The target, a curlin associated repeat protein from Shewanella: MTLNERVHQYYLNATTGVLAIFLCIMSFPSLGQHDLSDINELAIGINNAVNVTQLGDELSINLNQSGFNNQFNSNQLGYNNQIFTHQQGMFNGVTAFQSGADIEASIYQSGFGNRVITSQVGSNLLTDVSQIGTQNLAIIHQTGSNNTIMIQQNGYGSAVGILQWGTMQNVSVTQSN

The starting design, a 63-residue minibinder: GPYKLTPEQREERKRKAKELLDAGFTLVKAVEIGDDPVYVFIRKPSEDDDSNKVTIEIEILNQ

The two are predicted to dock like this:
Amino acid sequence: MTLNERVHQYYLNATTGVLAIFLCIMSFPSLGQHDLSDINELAIGINNAVNVTQLGDELSINLNQSGFNNQFNSNQLGYNNQIFTHQQGMFNGVTAFQSGADIEASIYQSGFGNRVITSQVGSNLLTDVSQIGTQNLAIIHQTGSNNTIMIQQNGYGSAVGILQWGTMQNVSVTQSN
Amino acid sequence: GPYKLTPEQREERKRKAKELLDAGFTLVKAVEIGDDPVYVFIRKPSEDDDSNKVTIEIEILNQ
């Protein structure tokens, strides 16, 4: 199905034709505003990779990758599980595993070579990770019910690992250098 | 009432902790409610790590 292609006509300078083809486009007067940014986004997103497996119901992944050689791998099993991921920069990586119900992972990476590895098993679980910088590493194993983990890493070469088992536990780690 | 890990879960916890220790992580915080620990591990950068600052907060909700 095409919604008759997300056609966004682009008009750059006095150059026509070629650029409109890049944007798959008919011109609207209002289209001029986003033309250059759309092209820049397309030109930057090279060799990003996505691998997703979903088995169950009400599973969702919202992924935004901007830059080069970012990797996203996920495996969702069960019911009402969600992953939100924003990767900006180069060589950032996410591996996310969810098994159970009402599980959420929210992951933000900005920079170079940052990596998140999460495993969430159980129910009503939340993991929220923010990595800004270079080669930060977060490894999370979250099991049980009604648990929250929040990680913020701002730095380079920093690594955190969290093993959480049980119920009704909130863990927050902030790491910088 | 304390939540209890099964013997299988205790072994998995030990295995995961060993994986982190073998990868150069150091256990810096452990909080237990009954048998249900939260373990936080840190691995310092390969360079001088005196500037590495870590803040850890762990809360138990009684809701």
């Amino acid at each position: 199905m095409t919604l008759n292609e997300r056609v966004h006509q682009y008009y750059l300078n006095a150059t026509t034709g070629v650029l409109a083809i890049f944007l798959c486009i008919m011109s609207f007067p209002s289209l001029g505003q986003h033309d250059l940014s759309d092209i820049n986004e397309l030109a930057i997103g090279i060799n990003n990779a996505v691998n997703v497996t979903q088995l169950g119901d009400e599973l969702s992944i919202n992924l935004n990758q901007s830059g080069f050689n970012n990797q996203f791998n996920s495996n969702q099993l069960g019911y009402n599980n969600q992953i939100f991921t924003h990767q900006q920069g180069m060589f950032n990586g996410v591996t996310a595993f969810q098994s159970g119900a009402d599980i959420e992972a929210s992951i933000y990476q900005s920079g170079f070579g940052n990596r998140v590895i999460t495993s969430q098993v159980g129910s009503n679980l939340l993991t929220d990770v923010s990595q800004i910088g270079t080669q930060n590493l977060a490894i999370i194993h979250q099991t049980g019910s009604n648990n929250t983990i929040m990680i913020q890493q701002n730095g380079y070469g920093s690594a955190v690992g969290i093993l959480q088992w049980g119920t009704m536990q909130n863990v927050s780690v902030t790491q910088s250098n | 009432g304390p939540y209890k890990l099964t013997p299988e879960q205790r072994e998995e916890r030990k295995r995961k902790a060993k994986e982190l220790l073998d990868a150069g992580f150091t256990l810096v915080k452990a909080v237990e409610i009954g048998d249900d620990p939260v373990y936080v591990f840190i691995r310092k950068p390969s360079e001088d790590d005196d500037s590495n600052k870590v803040t850890i907060e762990i809360e138990i909700l009684n809701q």

The site lay mostly along two target strands, A159 to G166 and Q169 to S176. The binder's second and third strands paired with them through backbone hydrogen bonds, while its helix lay over target I139, H141, L163 and W165. Every structure and outcome here was computed by prediction, and none was measured in an experiment.

The first mutant combined F25I, Y39T and E59Y. The binder's loop residue F25 had rested on target L137, I139, A159 and V160. In the strands, Y39 had paired with and leaned on target L163, and E59 had paired with target N170. With these changes, the binder was expected to bind far less tightly. No reliable pose emerged. Losing two aromatic rings from hydrophobic contacts may have mattered, but no change was tested alone.

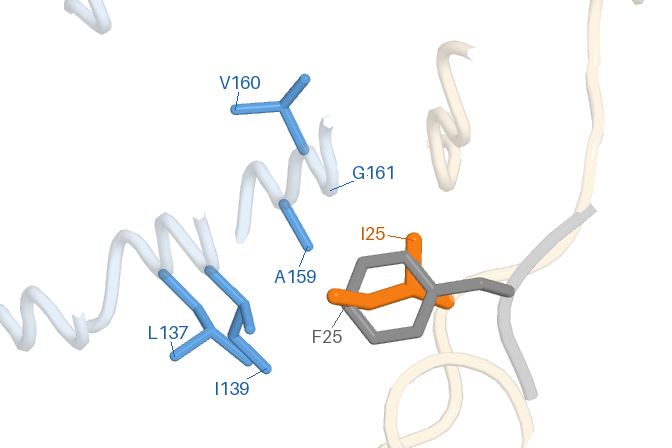
F25I near target L137, I139, A159 and V160, with the old side chain gray, the new one orange and target residues blue. In every panel, a dashed line is a polar contact in that particular model; the text follows the consensus of the predictions, so the two can differ.

K53L altered a third-strand residue whose backbone bonded to target S176. It likely made the binder neither tighter nor looser than the starting design, by prediction. The backbone bond, which needs no particular side chain, survived, and binder N52 added a hydrogen bond to target Q175. The change was not kept.

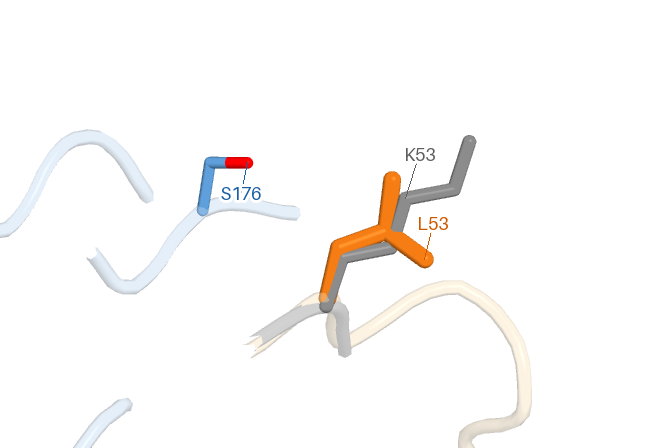
K53L beside target S176.

Next came L20N, Y39V and E47D. On the helix, L20 had touched target I139 and L163; Y39 had lain against target L163, and loop residue E47 had no lasting partner. Predicted binding after these changes: sharply reduced, tentatively. The binder could not be placed with confidence. Poorer hydrophobic cover for target L163 was one possible cause.

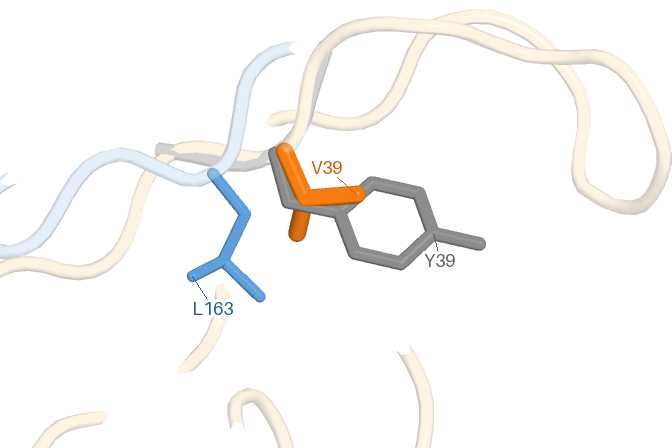
Y39V beside target L163.

E47Y changed only that loop residue, which had made no consistent contact. Next to the starting design, this mutant was predicted to bind far worse. It gave no trustworthy pose, and the contacts did not explain the loss. The starting design remained the best so far.

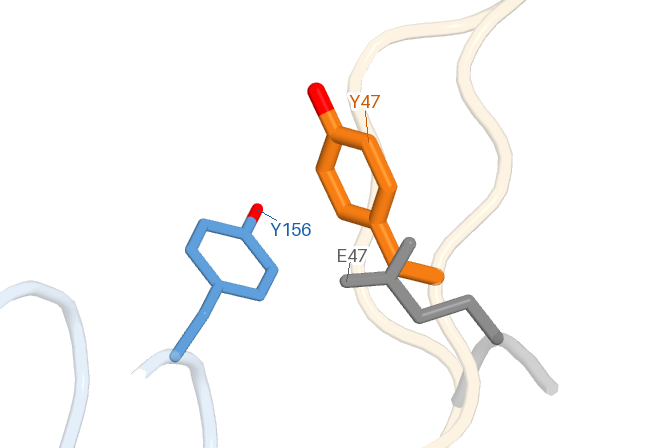
E47Y near target Y156.

L5M, K16L and E47P were tried together. Loop residue L5 had touched target W165, helix residue K16 had lain on target H141 and L163, and E47 had been free. The short version of the prediction: likely better binding. M5 still met target W165, L16 reached that ring while keeping the lysine's partners, and P47 made no steady contact. Binder N52 also bonded to target Q175. Leucine may have suited the largely hydrophobic patch better than a charged lysine, though the credit could not be divided. All three changes were carried forward.

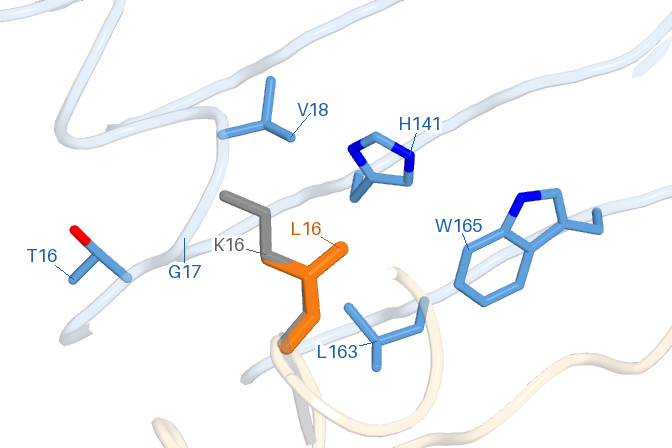
K16L near target H141, L163 and W165, with the old binder laid onto the new pose.

P45E replaced a loop proline that had sat against target G157. Model output for this change: essentially unaltered binding. Glutamate held the same contact, while binder N52 lost its hydrogen bonds to target S158 and Q175, suggesting that those bonds contributed little. Proline stayed.

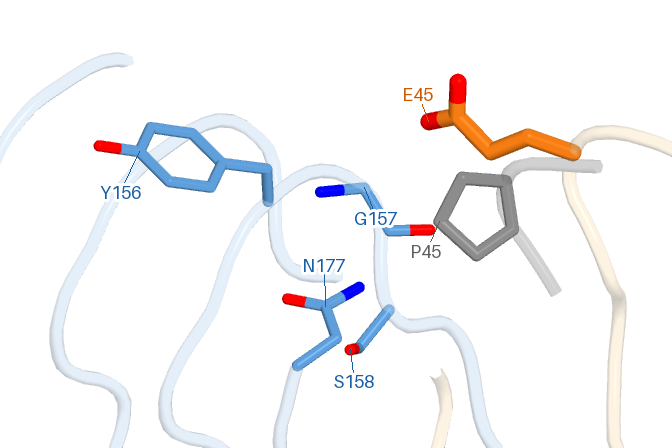
P45E near target Y156, G157 and S158.

Another mutant joined E12Y, R15L and L61F. Helix residues E12 and R15 had lacked stable contacts, while loop residue L61 had touched target M168 and bonded to its backbone. With these changes, the binder was expected to bind about as tightly as the best design so far. Y12 met target T15 and H141 and hydrogen-bonded to the backbone of target L19. L15 remained free, and F61 added target N170 to the leucine's contacts. The extra contacts brought no evident benefit, and none of the changes was kept.

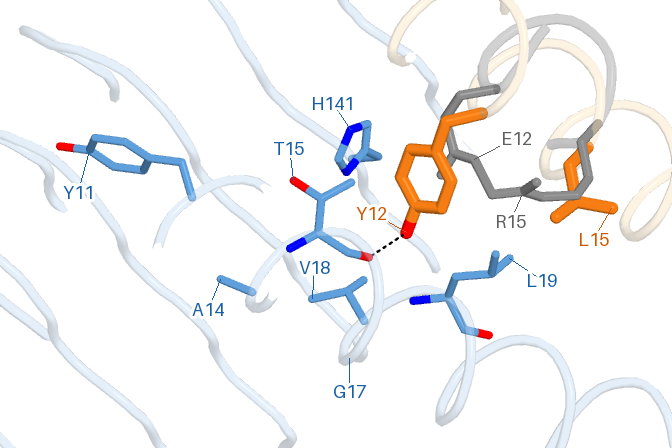
E12Y and R15L near target Y11, T15, L19 and H141.

K14N, V40M and E59I followed. Helix residue K14 had no regular partner, second-strand V40 had touched target I162, and E59 had paired with target N170. In the model, these changes likely made a much looser binder than the best design so far. N14 stayed free and I59 kept the backbone bond, but M40 met target V171 and V173 instead, and binder I42 lost target V160. The longer methionine may have disturbed packing between the strands.

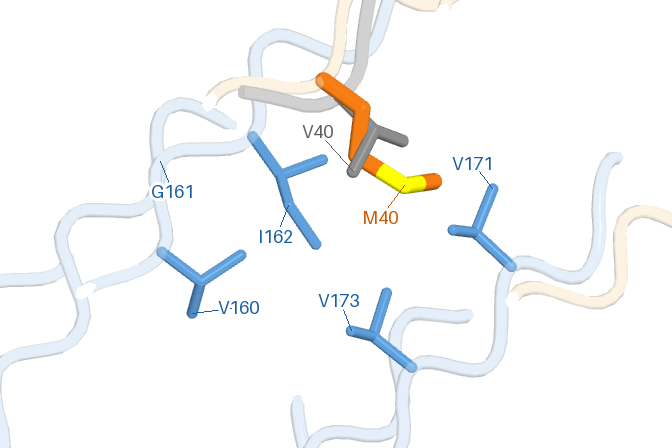
V40M among target V160, I162, V171 and V173.

V38L enlarged a second-strand residue that had only grazed target L163, Q164, Q169 and V171. Computed binding after this change: unchanged, tentatively. Leucine settled against target Q164 and V171, and binder I33 reached target Q169. There seemed to be room for the larger side chain but no reward, so valine stayed.

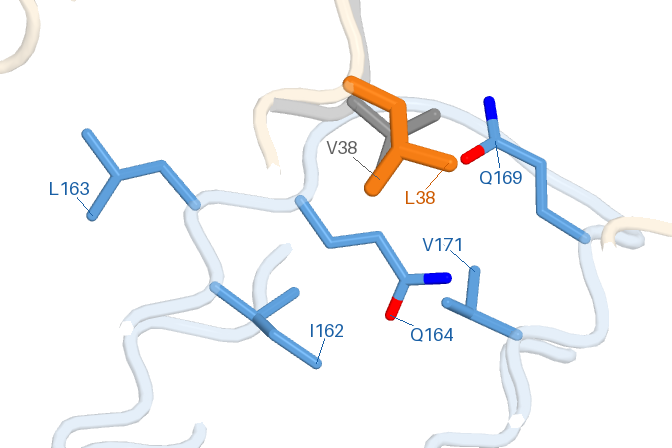
V38L near target Q164, Q169 and V171.

K18M changed a helix residue with no lasting target contact. Next to the best design so far, this mutant was predicted to bind about equally well. Methionine found no steady partner either and was not adopted.

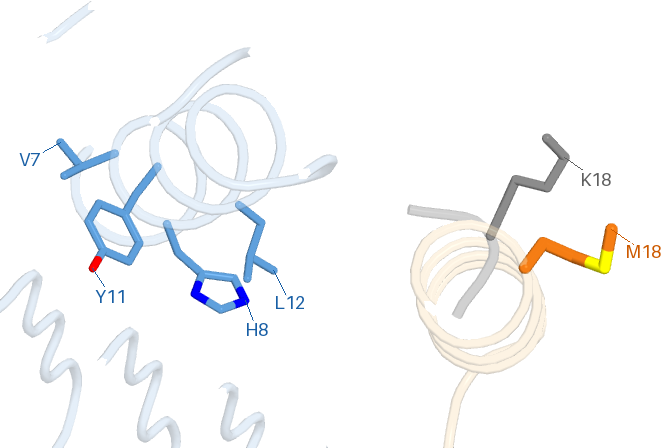
K18M near target V7, H8, Y11 and L12.

K18T put a small polar residue in place of the same unengaged lysine. The short version: likely no change in modelled binding. Threonine also stayed out of the interface, which probably explained why such different side chains fared alike. Lysine was retained.

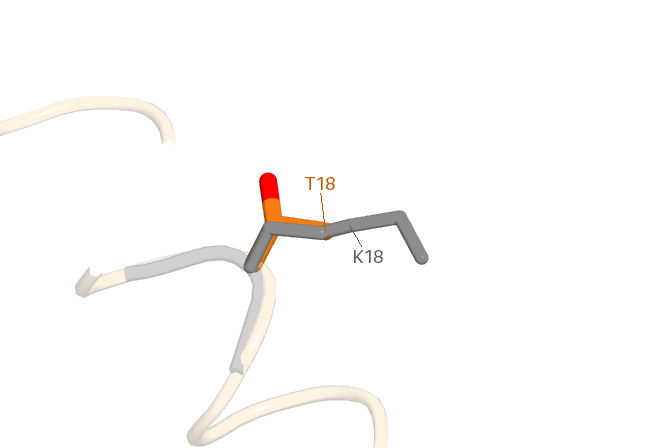
K18T, with the old binder laid onto the new pose and no target residue close enough to draw.

The next mutant carried K14E, L16K and K53P. K14 had been free, L16 had covered target H141, L163 and W165, and K53 had paired with target S176. Model output for the combination: impaired binding. E14 remained free, K16 no longer reached target W165, and P53 only brushed target S176 and N177. The pose shifted, with the third strand slipping so that binder T55 and E57 paired with target S176 and T174. Contacts with target S158, A159 and V160 were also lost. Proline lacks the backbone NH used in strand pairing and may have caused the slip, though restoring lysine at binder position 16 could also have hurt.

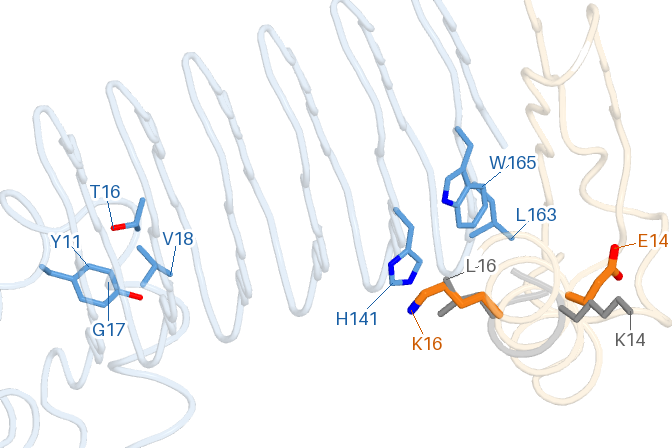
L16K and K14E near target H141, L163 and W165.

V40M was then made alone, replacing the valine that had touched target I162. With this change, the binder was expected to bind far less tightly. Methionine moved onto target V171, and binder I42 again lost target V160. V40M was thus sufficient for a large loss, probably because a short, branched side chain fitted between these strands better than a long one.

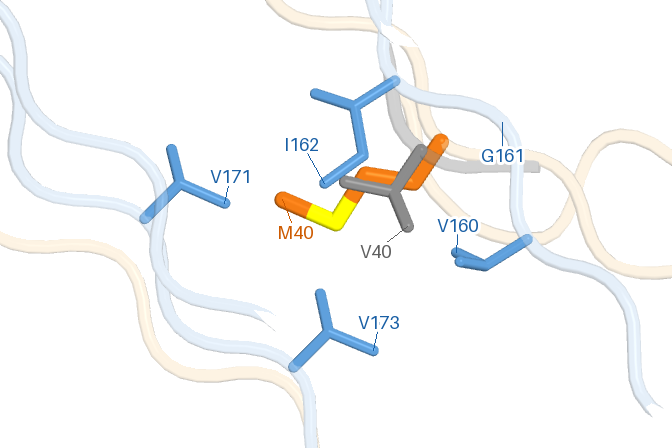
V40M near target V160, I162 and V171.

N52L replaced a loop asparagine that had hydrogen-bonded to target S158 and Q175. By prediction, it likely made a tighter binder than the best design so far. Leucine lay against target S158 and N177. Hydrogen bonds in an exposed loop compete with water, so nonpolar packing may have been worth more here, even against polar neighbors. N52L was carried forward.

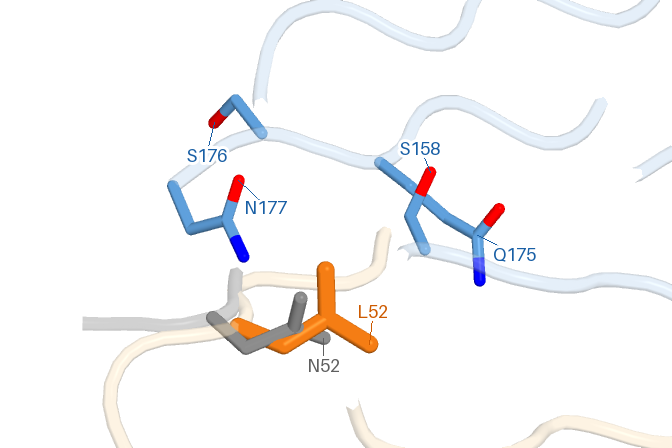
N52L near target S158, Q175 and N177.

L20E put a charge where the helix had rested on target I139 and L163. Predicted binding after this change: reduced, tentatively. Glutamate only skimmed target I139, H141 and G161. Burying a carboxylate against hydrophobic side chains is costly, which likely explained the poorer packing. Leucine stayed.

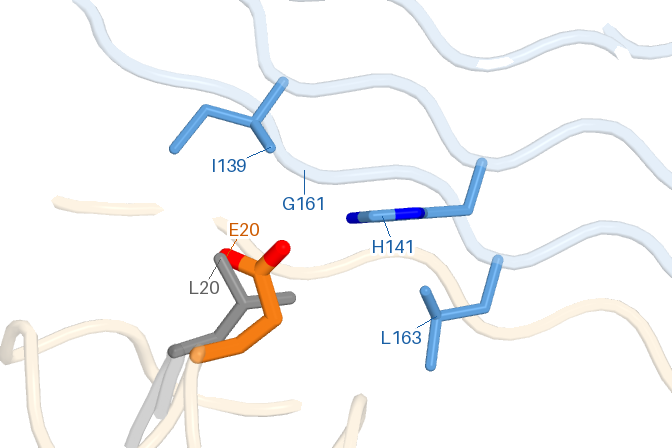
L20E near target I139, H141, G161 and L163.

L61F was tried by itself, at the leucine that had touched target M168 and bonded to its backbone. Next to the best design so far, this mutant was expected to bind about equally well. Phenylalanine preserved both interactions, so the ring apparently offered nothing extra, and it was not kept.

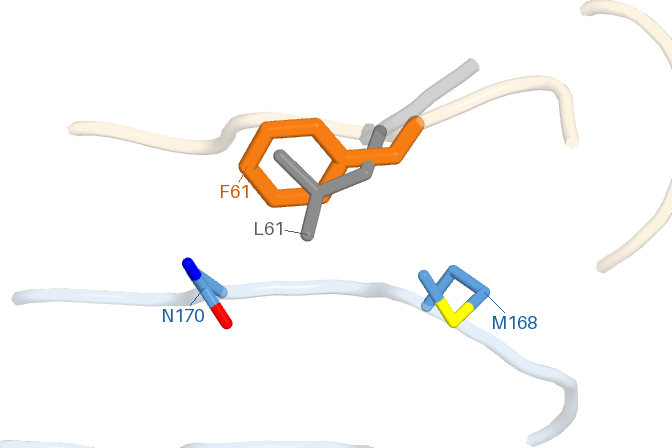
L61F beside target M168 and N170.

P37V replaced a second-strand proline that had leaned on target W165 and paired with its backbone. The short version of the prediction: likely much better binding. Valine kept both interactions. Binder Y3 now reached target W165 and G166, and binder L16 regained a contact with that tryptophan that had lapsed. Meanwhile, binder D36 lost its packing on target G166 and its backbone bond to target Q169, and binder V38 also left that glutamine. Valine favors strand geometry and has a backbone NH, so it may have steadied the strand and let neighbors close around the tryptophan. The change was kept.

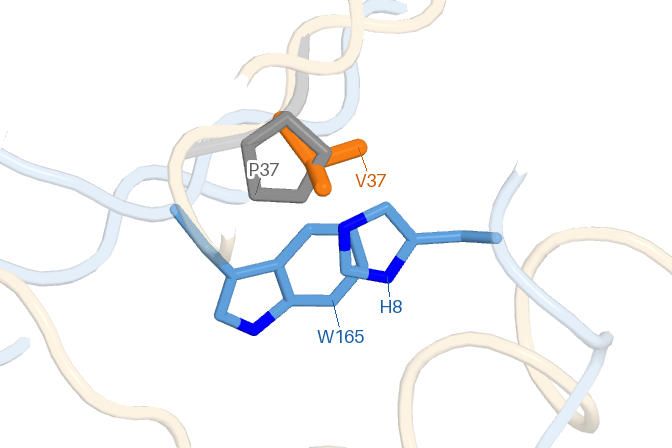
P37V near target H8 and W165, with the old binder laid onto the new pose.

The best design overall carried L5M, K16L, P37V, E47P and N52L. Its interface was modelled with confidence, and it was predicted to bind far better than the start.

Its sequence: GPYKMTPEQREERKRLAKELLDAGFTLVKAVEIGDDVVYVFIRKPSPDDDSLKVTIEIEILNQ

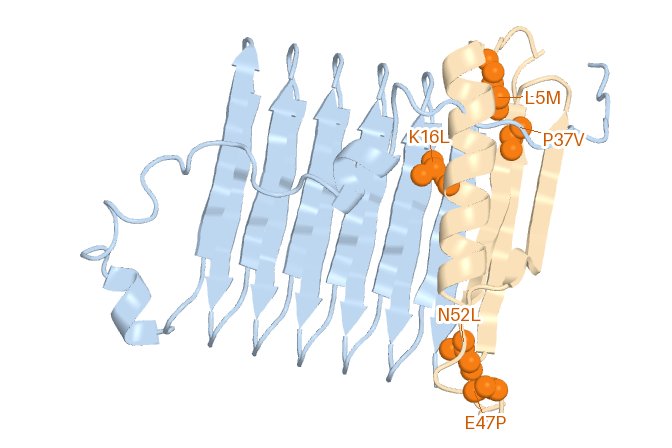
The whole final complex, with the target pale blue, the binder pale orange and side chains that differ from the start as orange spheres.

Against this target, the predictions favored a binder that paired with both target strands, through binder positions 37 to 43 and 53 to 61, and covered the nearby hydrophobic surface. In the binder, that meant compact, strand-forming valines at 37 and 40, leucine at 20 over target I139 and L163, and leucine at 52 beside target S158 and N177. Leucine at 16, near target W165, and aromatic residues at 25 and 39 also appeared useful, though only combined changes supported them. The predictions disfavored methionine at 40, glutamate at 20, tyrosine at 47 and proline in the paired strands, at 37 and probably at 53. The substitutions tried at 12, 15, 18, 38, 45 and 61 brought no predicted gain, even where they added contacts.